# Fitting a nanobody to a helix and its flanking loops

A helix with a glycine on its face is an awkward thing to grip. Glycine offers no side chain, so a binder must meet the backbone directly while also accommodating the greasy and charged residues around it. That was the problem posed by this site on a bacterial DUF4031 domain-containing protein.

Target sequence: MKPLNRKPRLTYYCDKNRHLVCTPYSRENLDKMADRLGIGRHWFHKHHYDIPARRIGEIMNKCTIVSSKDIVRIIRNEYE

Starting nanobody (VHH), 112 residues: EVQLVESGGGLVQAGGSLRLSCVASGISIKNLPLAWYRQPPGNERDWVATIVKEHEVYADSVKGRFTVSRDNAKNTLYLQMNSLEPEDTATYYCWDSTNKIWGQGTLVTVSS

In silico complex, binder last:
């Protein structure tokens, strides 16, 4: 029997201050993103994850790199 | 075999400049995220700068003084360090986070 459950499609975003978020934006999806990227919960700060220092290149390469203004828009569900 | 080899370190007076090089072999640096780290004597290894895609990202302590760049034809990553301070004294390492490979390091000593 095939599993019917599918992972939600997430798009990862980061800025040059190492802030990491995703769309669709929700706390649940941020935690799913972190799990998929192997990032521990202690990197979560209010509205985003921080990228661990040794993994900046690896993780940012998997992201759409945007401005900090765009990060705020994503957090507010105003990014299109 | 993939290797990263740093060079260009040395003794420099405060306020001076140095350019570090990191030559990659066994892999193309084109499209490869690469970074500079530094380890001050008796301290942990600290992130300095990363180049990823078309973006350059810097630690706050070096913004405006250091510039990371690459030359794909020479397969080389650079760190241009200006306005050097004694606090910049450290062994500088090149880091490939994708393949998890460190270079051997090059020592920079900044005298007052």
């Amino acid at each position: 029997m095939k599993p019917l459950n599918r992972k939600p499609r997430l798009t990862y975003y980061c800025d040059k201050n190492r802030h990491l978020v995703c769309t669709p934006y929700s706390r649940e999806n941020l935690d799913k993103m972190a799990d998929r990227l192997g990032i521990g919960r202690h990197w979560f700060h209010k509205h985003h994850y921080d990228i661990p220092a040794r993994r900046i290149g690896e993780i940012m390469n998997k992201c759409t790199i945007v401005s900090s203004k765009d990060i705020v828009r994503i957090i507010r569900n105003e990014y299109e | 075999e993939v290797q990263l080899v740093e060079s260009g370190g040395g003794l420099v007076q405060a306020g001076g400049s140095l350019r570090l090089s990191c030559v990659a072999s066994g892999i193309s640096i084109k499209n490869l995220p690469l970074a500079w780290y530094r380890q001050p004597p008796g301290n942990e290894r600290d992130w300095v700068a990363t180049i990823v895609k078309e973006h350059e990202v810097y630690a706050d302590s070096v913004k405006g003084r250091f510039t990371v760049s690459r030359d794909n034809a020479k397969n080389t990553l650079y760190l241009q360090m200006n306005s050097l301070e004694p606090e910049d004294t450290a062994t500088y390492y090149c880091w490939d986070s994708t393949n998890k490979i460190w270079g051997q390091g090059t020592l920079v000593t900044v005298s007052s």

Residues are numbered sequentially along each chain, not by an antibody scheme. All structures and binding outcomes here were predicted from modeled complexes, not measured.

The target's helix presented I56, G57, E58, M60 and N61, with loops and a strand nearby. The nanobody met it with P33 from CDR1, a stretch of CDR2, W95 and S97 from CDR3, and framework residues Y37, W47 and W102. A script chose the edits, applying each to the current lead, initially the starting design.

## Round 1: P33L and K53N

Pairing P33L in CDR1 with K53N in CDR2 was predicted to be severely damaging. P33 had rested against target G57 and N61, while K53 hydrogen-bonded to the backbone of target N61 and C63. The variant could not be placed reliably, and this round alone could not assign blame to either edit.

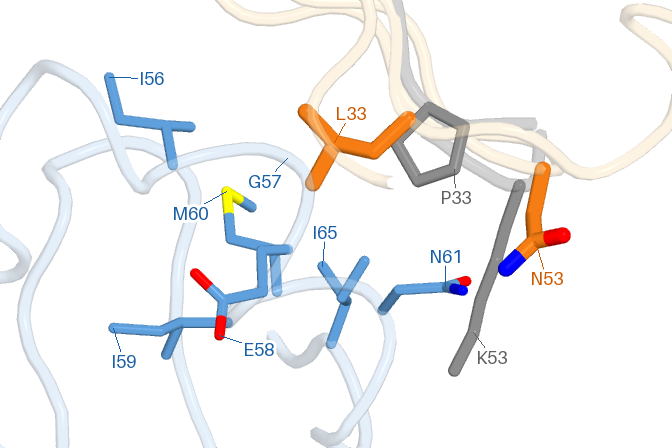
P33L and K53N overlaid on the earlier pose near target G57, M60 and N61, with old side chains gray, new ones orange and target residues blue. In every panel, a dashed line is a polar contact in that particular model; the description keeps to bonds found in a majority of the models.

## Round 2: T50G

With T50G in CDR2, predicted affinity fell. Threonine had packed against target I56, whereas glycine made no lasting contact. Framework packing also disappeared, between Y37 and target R54 and between W47 and target R18. Removing the side chain probably left a gap beside the isoleucine.

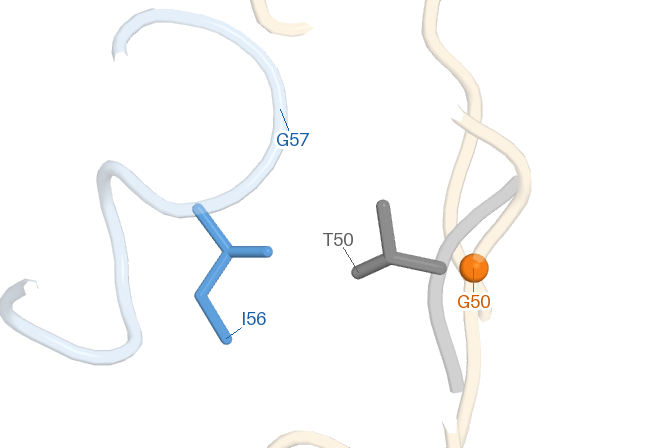
T50G beside target I56 and G57.

## Round 3: P33W

P33W was far inferior by the score. Proline's compact ring had fitted against target G57 and N61, but tryptophan yielded no trustworthy pose. So close to the helix backbone, there was probably no room for an indole.

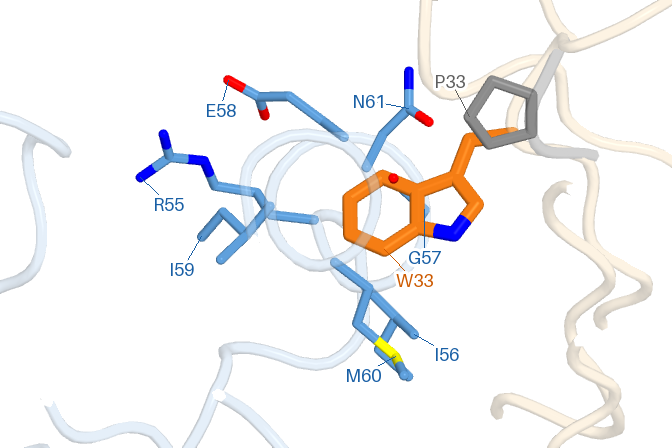
P33W overlaid on the earlier pose, with target R55 through N61.

## Round 4: P33A

Predicted affinity dropped with P33A. Alanine still touched target G57 but no longer reached N61, and a new hydrogen bond from binder K63 to target N17 did not compensate. A small residue evidently fitted, but may have lacked proline's coverage or its stiffening of the loop.

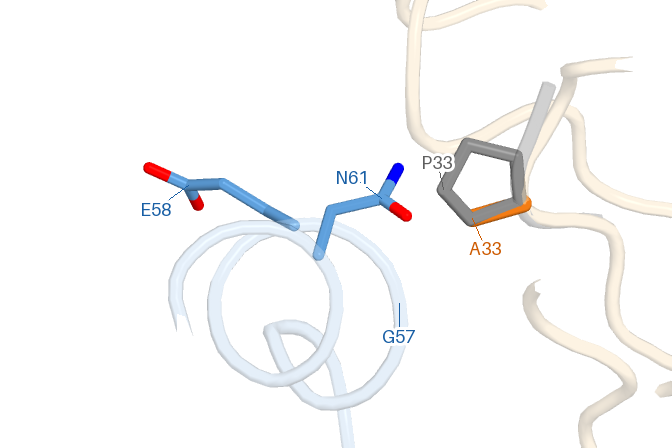
P33A with target G57, E58 and N61.

## Round 5: N31D

N31D in CDR1 was predicted to be tolerated, with essentially no change. Asparagine and aspartate both only grazed target N61, so the added charge probably had little to act on. The edit was not kept.

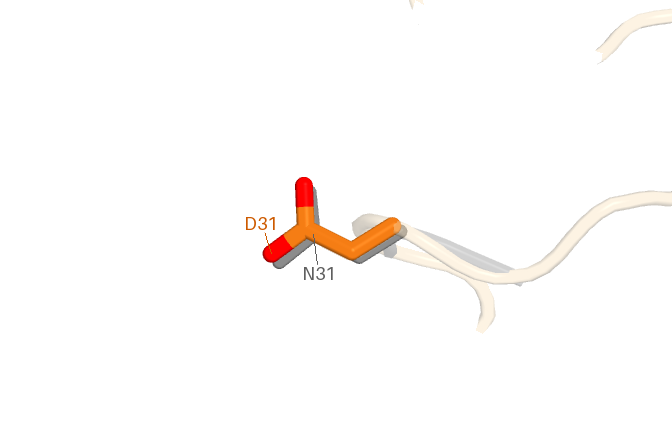
N31D, with no target residue near enough to draw.

## Round 6: E56T

E56T in CDR2 came out inferior by the score. Both residues merely brushed target K16, so direct contact explained little. Elsewhere, binder K53 and S97 lost their hydrogen bonds to the backbone of target C63 and E58, respectively, hinting at a shifted fit.

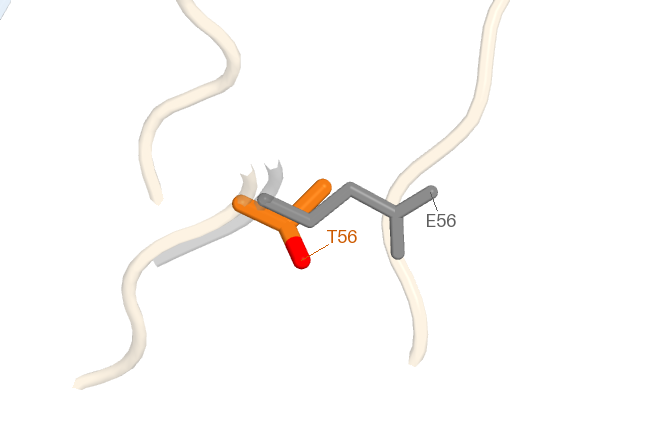
E56T, with no target residue within drawing range.

## Round 7: P33F

Predicted affinity fell steeply with P33F. Proline's fit against target G57 and N61 gave way to an uncertain pose. As with tryptophan, the likely cause was too much bulk against the helix.

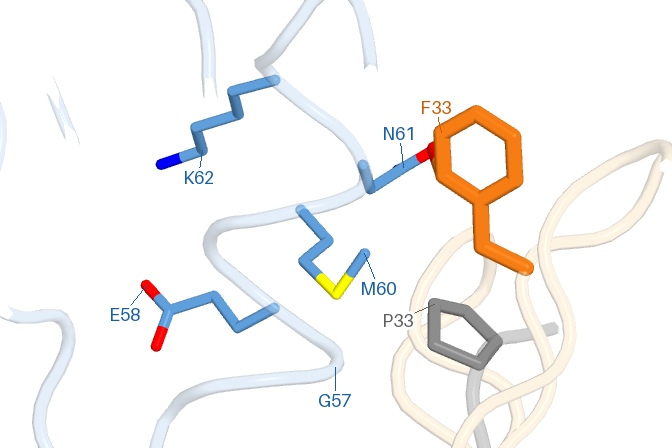
P33F with target G57, E58, M60, N61 and K62.

## Round 8: V57I

V57I in CDR2 was predicted to be advantageous, and it became the current lead. Isoleucine packed against the same partners as valine, target K16 and M60, although binder W47 lost touch with target R18. Methionine and the hydrocarbon stem of lysine both suit a nonpolar neighbor, and the extra carbon plausibly filled the space better.

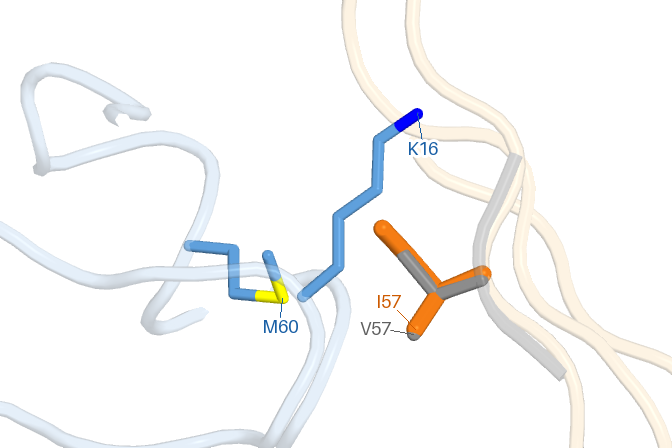
V57I with target K16 and M60.

## Round 9: S97Y

S97Y in CDR3 left predicted affinity about level and was not retained. Serine had hydrogen-bonded to the backbone of target E58, whereas tyrosine lay across target R55, I56, G57 and E58. Meanwhile, binder Y37 and W95 lost their hydrogen bonds to the backbone of target R54, and W102 stopped packing on that arginine. The gains and losses apparently canceled.

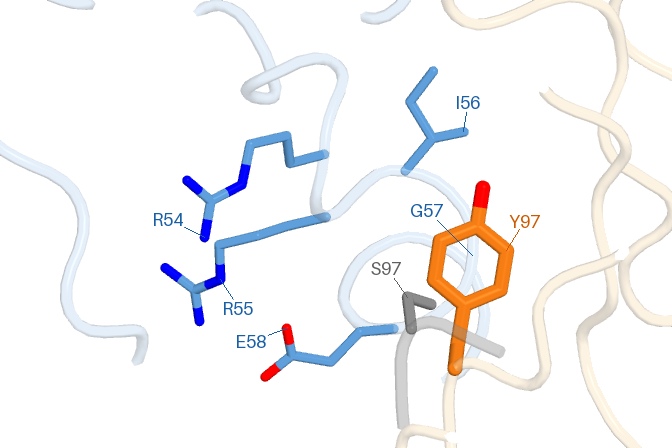
S97Y alongside target R54 through E58.

## Round 10: T50S

T50S was predicted to be damaging. Serine, lacking threonine's methyl group, scarcely reached target I56. Binder W47 gained contact with target A53, but K53 lost its bond to the backbone of target N61, and W102 left target R54. Together with the glycine result, this suggested that position 50 needed nonpolar bulk more than a hydroxyl.

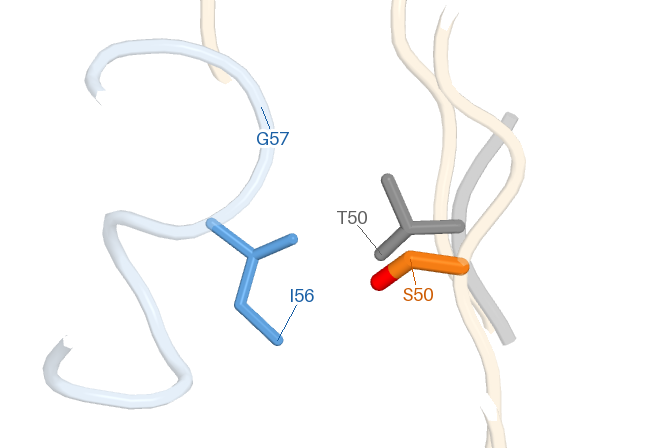
T50S next to target I56 and G57.

## Round 11: P33S and W95Y

The combination of P33S and W95Y was inferior by the score. S33 packed on target G57 and hydrogen-bonded to its backbone, but gave up proline's contact with N61. In CDR3, tryptophan had bonded to the backbone of target R54, while tyrosine found no stable partner. Binder S97 also lost its bond to target E58, and W102 its packing on target R54. Either edit could have been responsible.

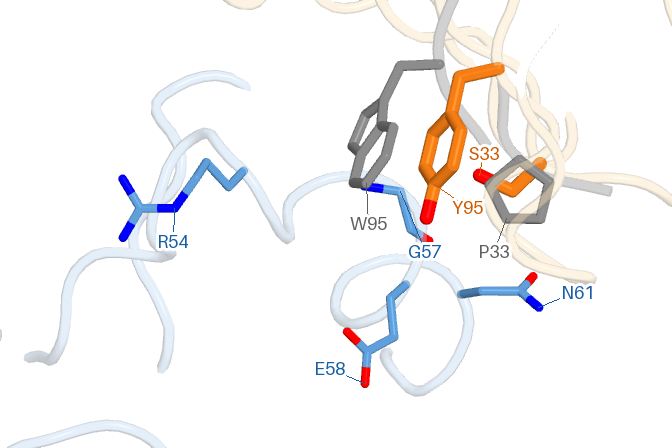
P33S and W95Y with target R54, G57, E58 and N61.

## Round 12: P33L

On its own, P33L made predicted affinity plunge. No dependable pose replaced proline's packing on target G57 and N61, again suggesting overcrowding. Leucine could therefore have accounted for round 1, leaving the effect of K53N unknown.

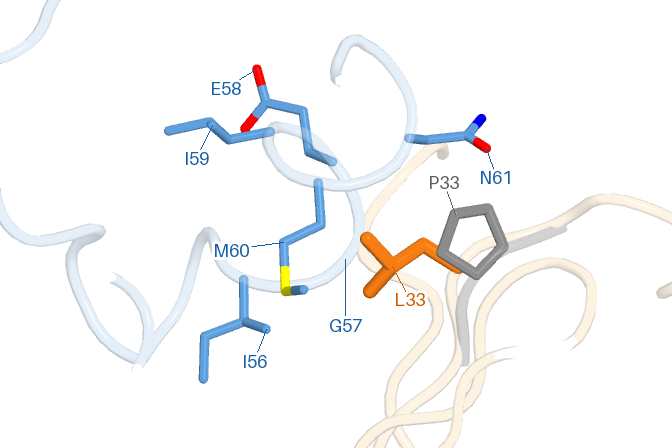
P33L overlaid on the earlier pose, with target I56 through N61.

## Round 13: V52G

V52G in CDR2 was predicted to be highly damaging. Valine had sat against target M60 and N61, and with glycine the complex could not be modeled with confidence. The edit probably emptied a central packing spot and may also have loosened the loop.

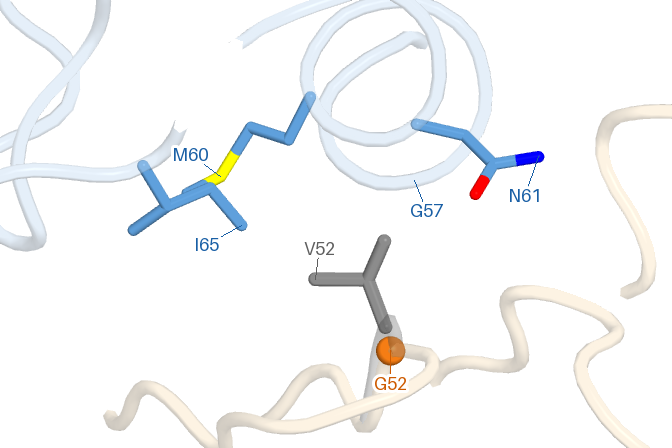
V52G overlaid on the earlier pose near target G57, M60, N61 and I65.

## Round 14: S97D

Predicted affinity declined with S97D. Aspartate kept serine's hydrogen bond to the backbone of target E58, added one to G57 and packed against both. However, it also put a negative charge close to that glutamate, and binder Y37 lost its bond to the backbone of target R54. Repulsion plausibly outweighed the added contacts.

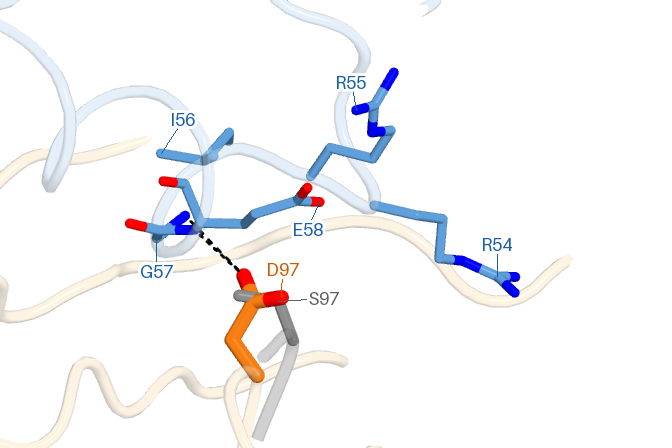
S97D alongside target R54 through E58.

## Round 15: V52S

V52S proved greatly inferior by the score. Like glycine, serine gave no convincing pose where valine had packed on target M60 and N61. Since restoring a small polar side chain did not help, the position seemed to need nonpolar volume.

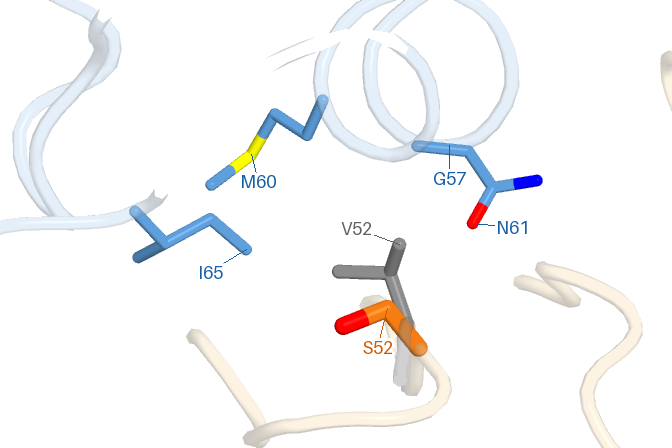
V52S overlaid on the earlier pose near target G57, M60, N61 and I65.

## Round 16: P33S

P33S alone lowered predicted affinity. Serine again packed on target G57 and bonded to its backbone while missing N61, and binder Y37 lost its bond to target R54. Like alanine, it apparently fitted without replacing what proline supplied. This edit could explain the decline in round 11, so W95Y's own effect remained unclear.

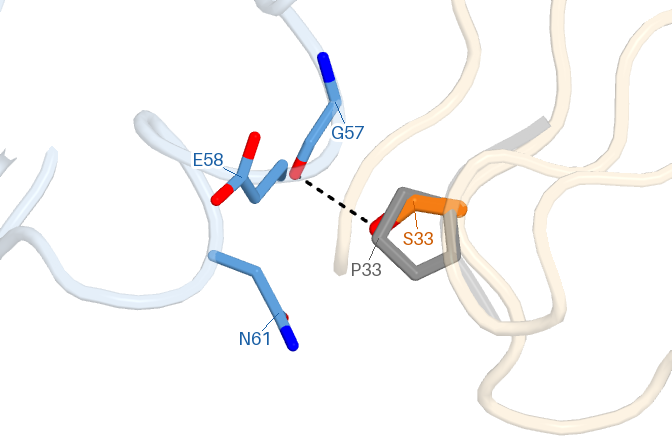
P33S with target G57, E58 and N61.

## Round 17: K53R and S97Y

Predicted affinity rose with K53R and S97Y together, and both joined V57I in the current lead. Arginine kept lysine's hydrogen bonds to the backbone of target N61 and C63, and traded packing on N61 for a bond to its side chain. Y97 again covered target R55 through E58, now also bonding to the G57 backbone. The backbone of binder E56 gained a bond to target K16, while the same R54 contacts were lost as in round 9.

Because S97Y alone had been neutral on the same lead, arginine appeared to make the difference, perhaps because its guanidinium group can donate hydrogen bonds in several directions. Whether it needed the tyrosine was not tested.

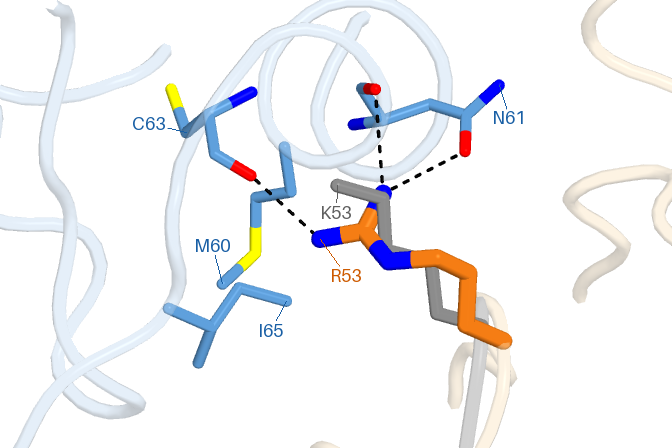
K53R with target M60, N61, C63 and I65.

## Round 18: T50V

T50V was superior by the score and was carried forward. Valine packed against target I56 just as threonine had. The two have nearly the same shape, but valine has a methyl in place of the hydroxyl, which probably suited the isoleucine better. That reading also fitted the losses with glycine and serine.

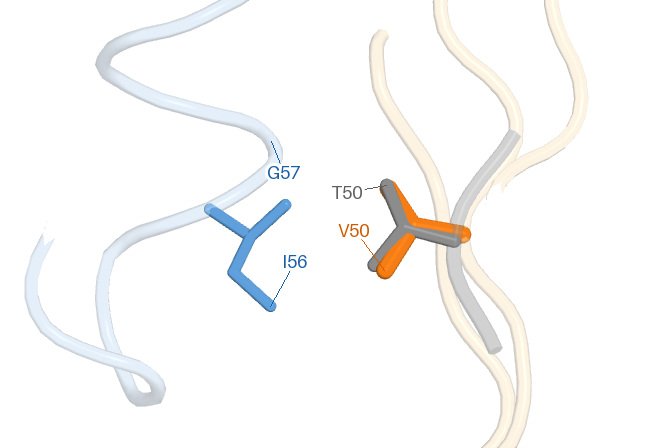
T50V against target I56 and G57.

## The final design

The best design carried T50V, K53R, V57I and S97Y. It was predicted to be far superior to the starting nanobody, and its interface was modeled with confidence.

Final sequence: EVQLVESGGGLVQAGGSLRLSCVASGISIKNLPLAWYRQPPGNERDWVAVIVREHEIYADSVKGRFTVSRDNAKNTLYLQMNSLEPEDTATYYCWDYTNKIWGQGTLVTVSS

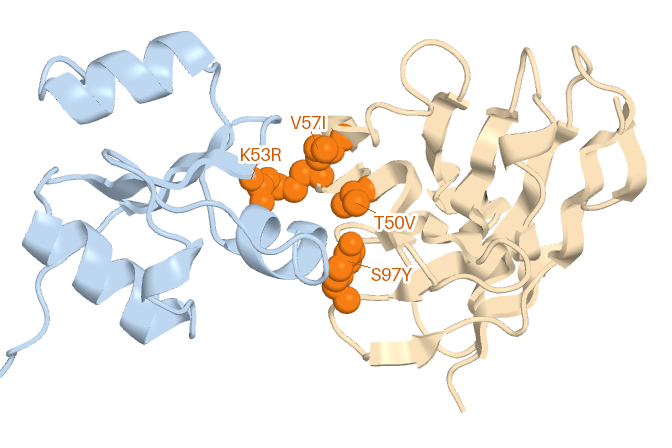
The final complex, with the target pale blue, the binder pale orange and the side chains that differ from the start as orange spheres.

## What this target wants from a binder

The predictions favor branched nonpolar side chains in CDR2: valine at 50 against target I56, valine at 52 against target M60, N61 and I65, and isoleucine at 57 against target K16 and M60. Binder W47 and H55 bordered this patch, though neither was varied. Facing target G57 and N61, they favor proline at 33 over every replacement tried.

At the polar edges, the models favor a long hydrogen-bond donor at 53, with arginine reaching target N61 and C63, and glutamate over threonine at 56. Position 97 accepted uncharged serine or tyrosine, and the final design did without the original contacts to target R54.

The predictions argue most strongly against bulk at 33 and against glycine or serine at 52. They also disfavor shrinking 33 or 50, and placing a negative charge at 97 beside target E58.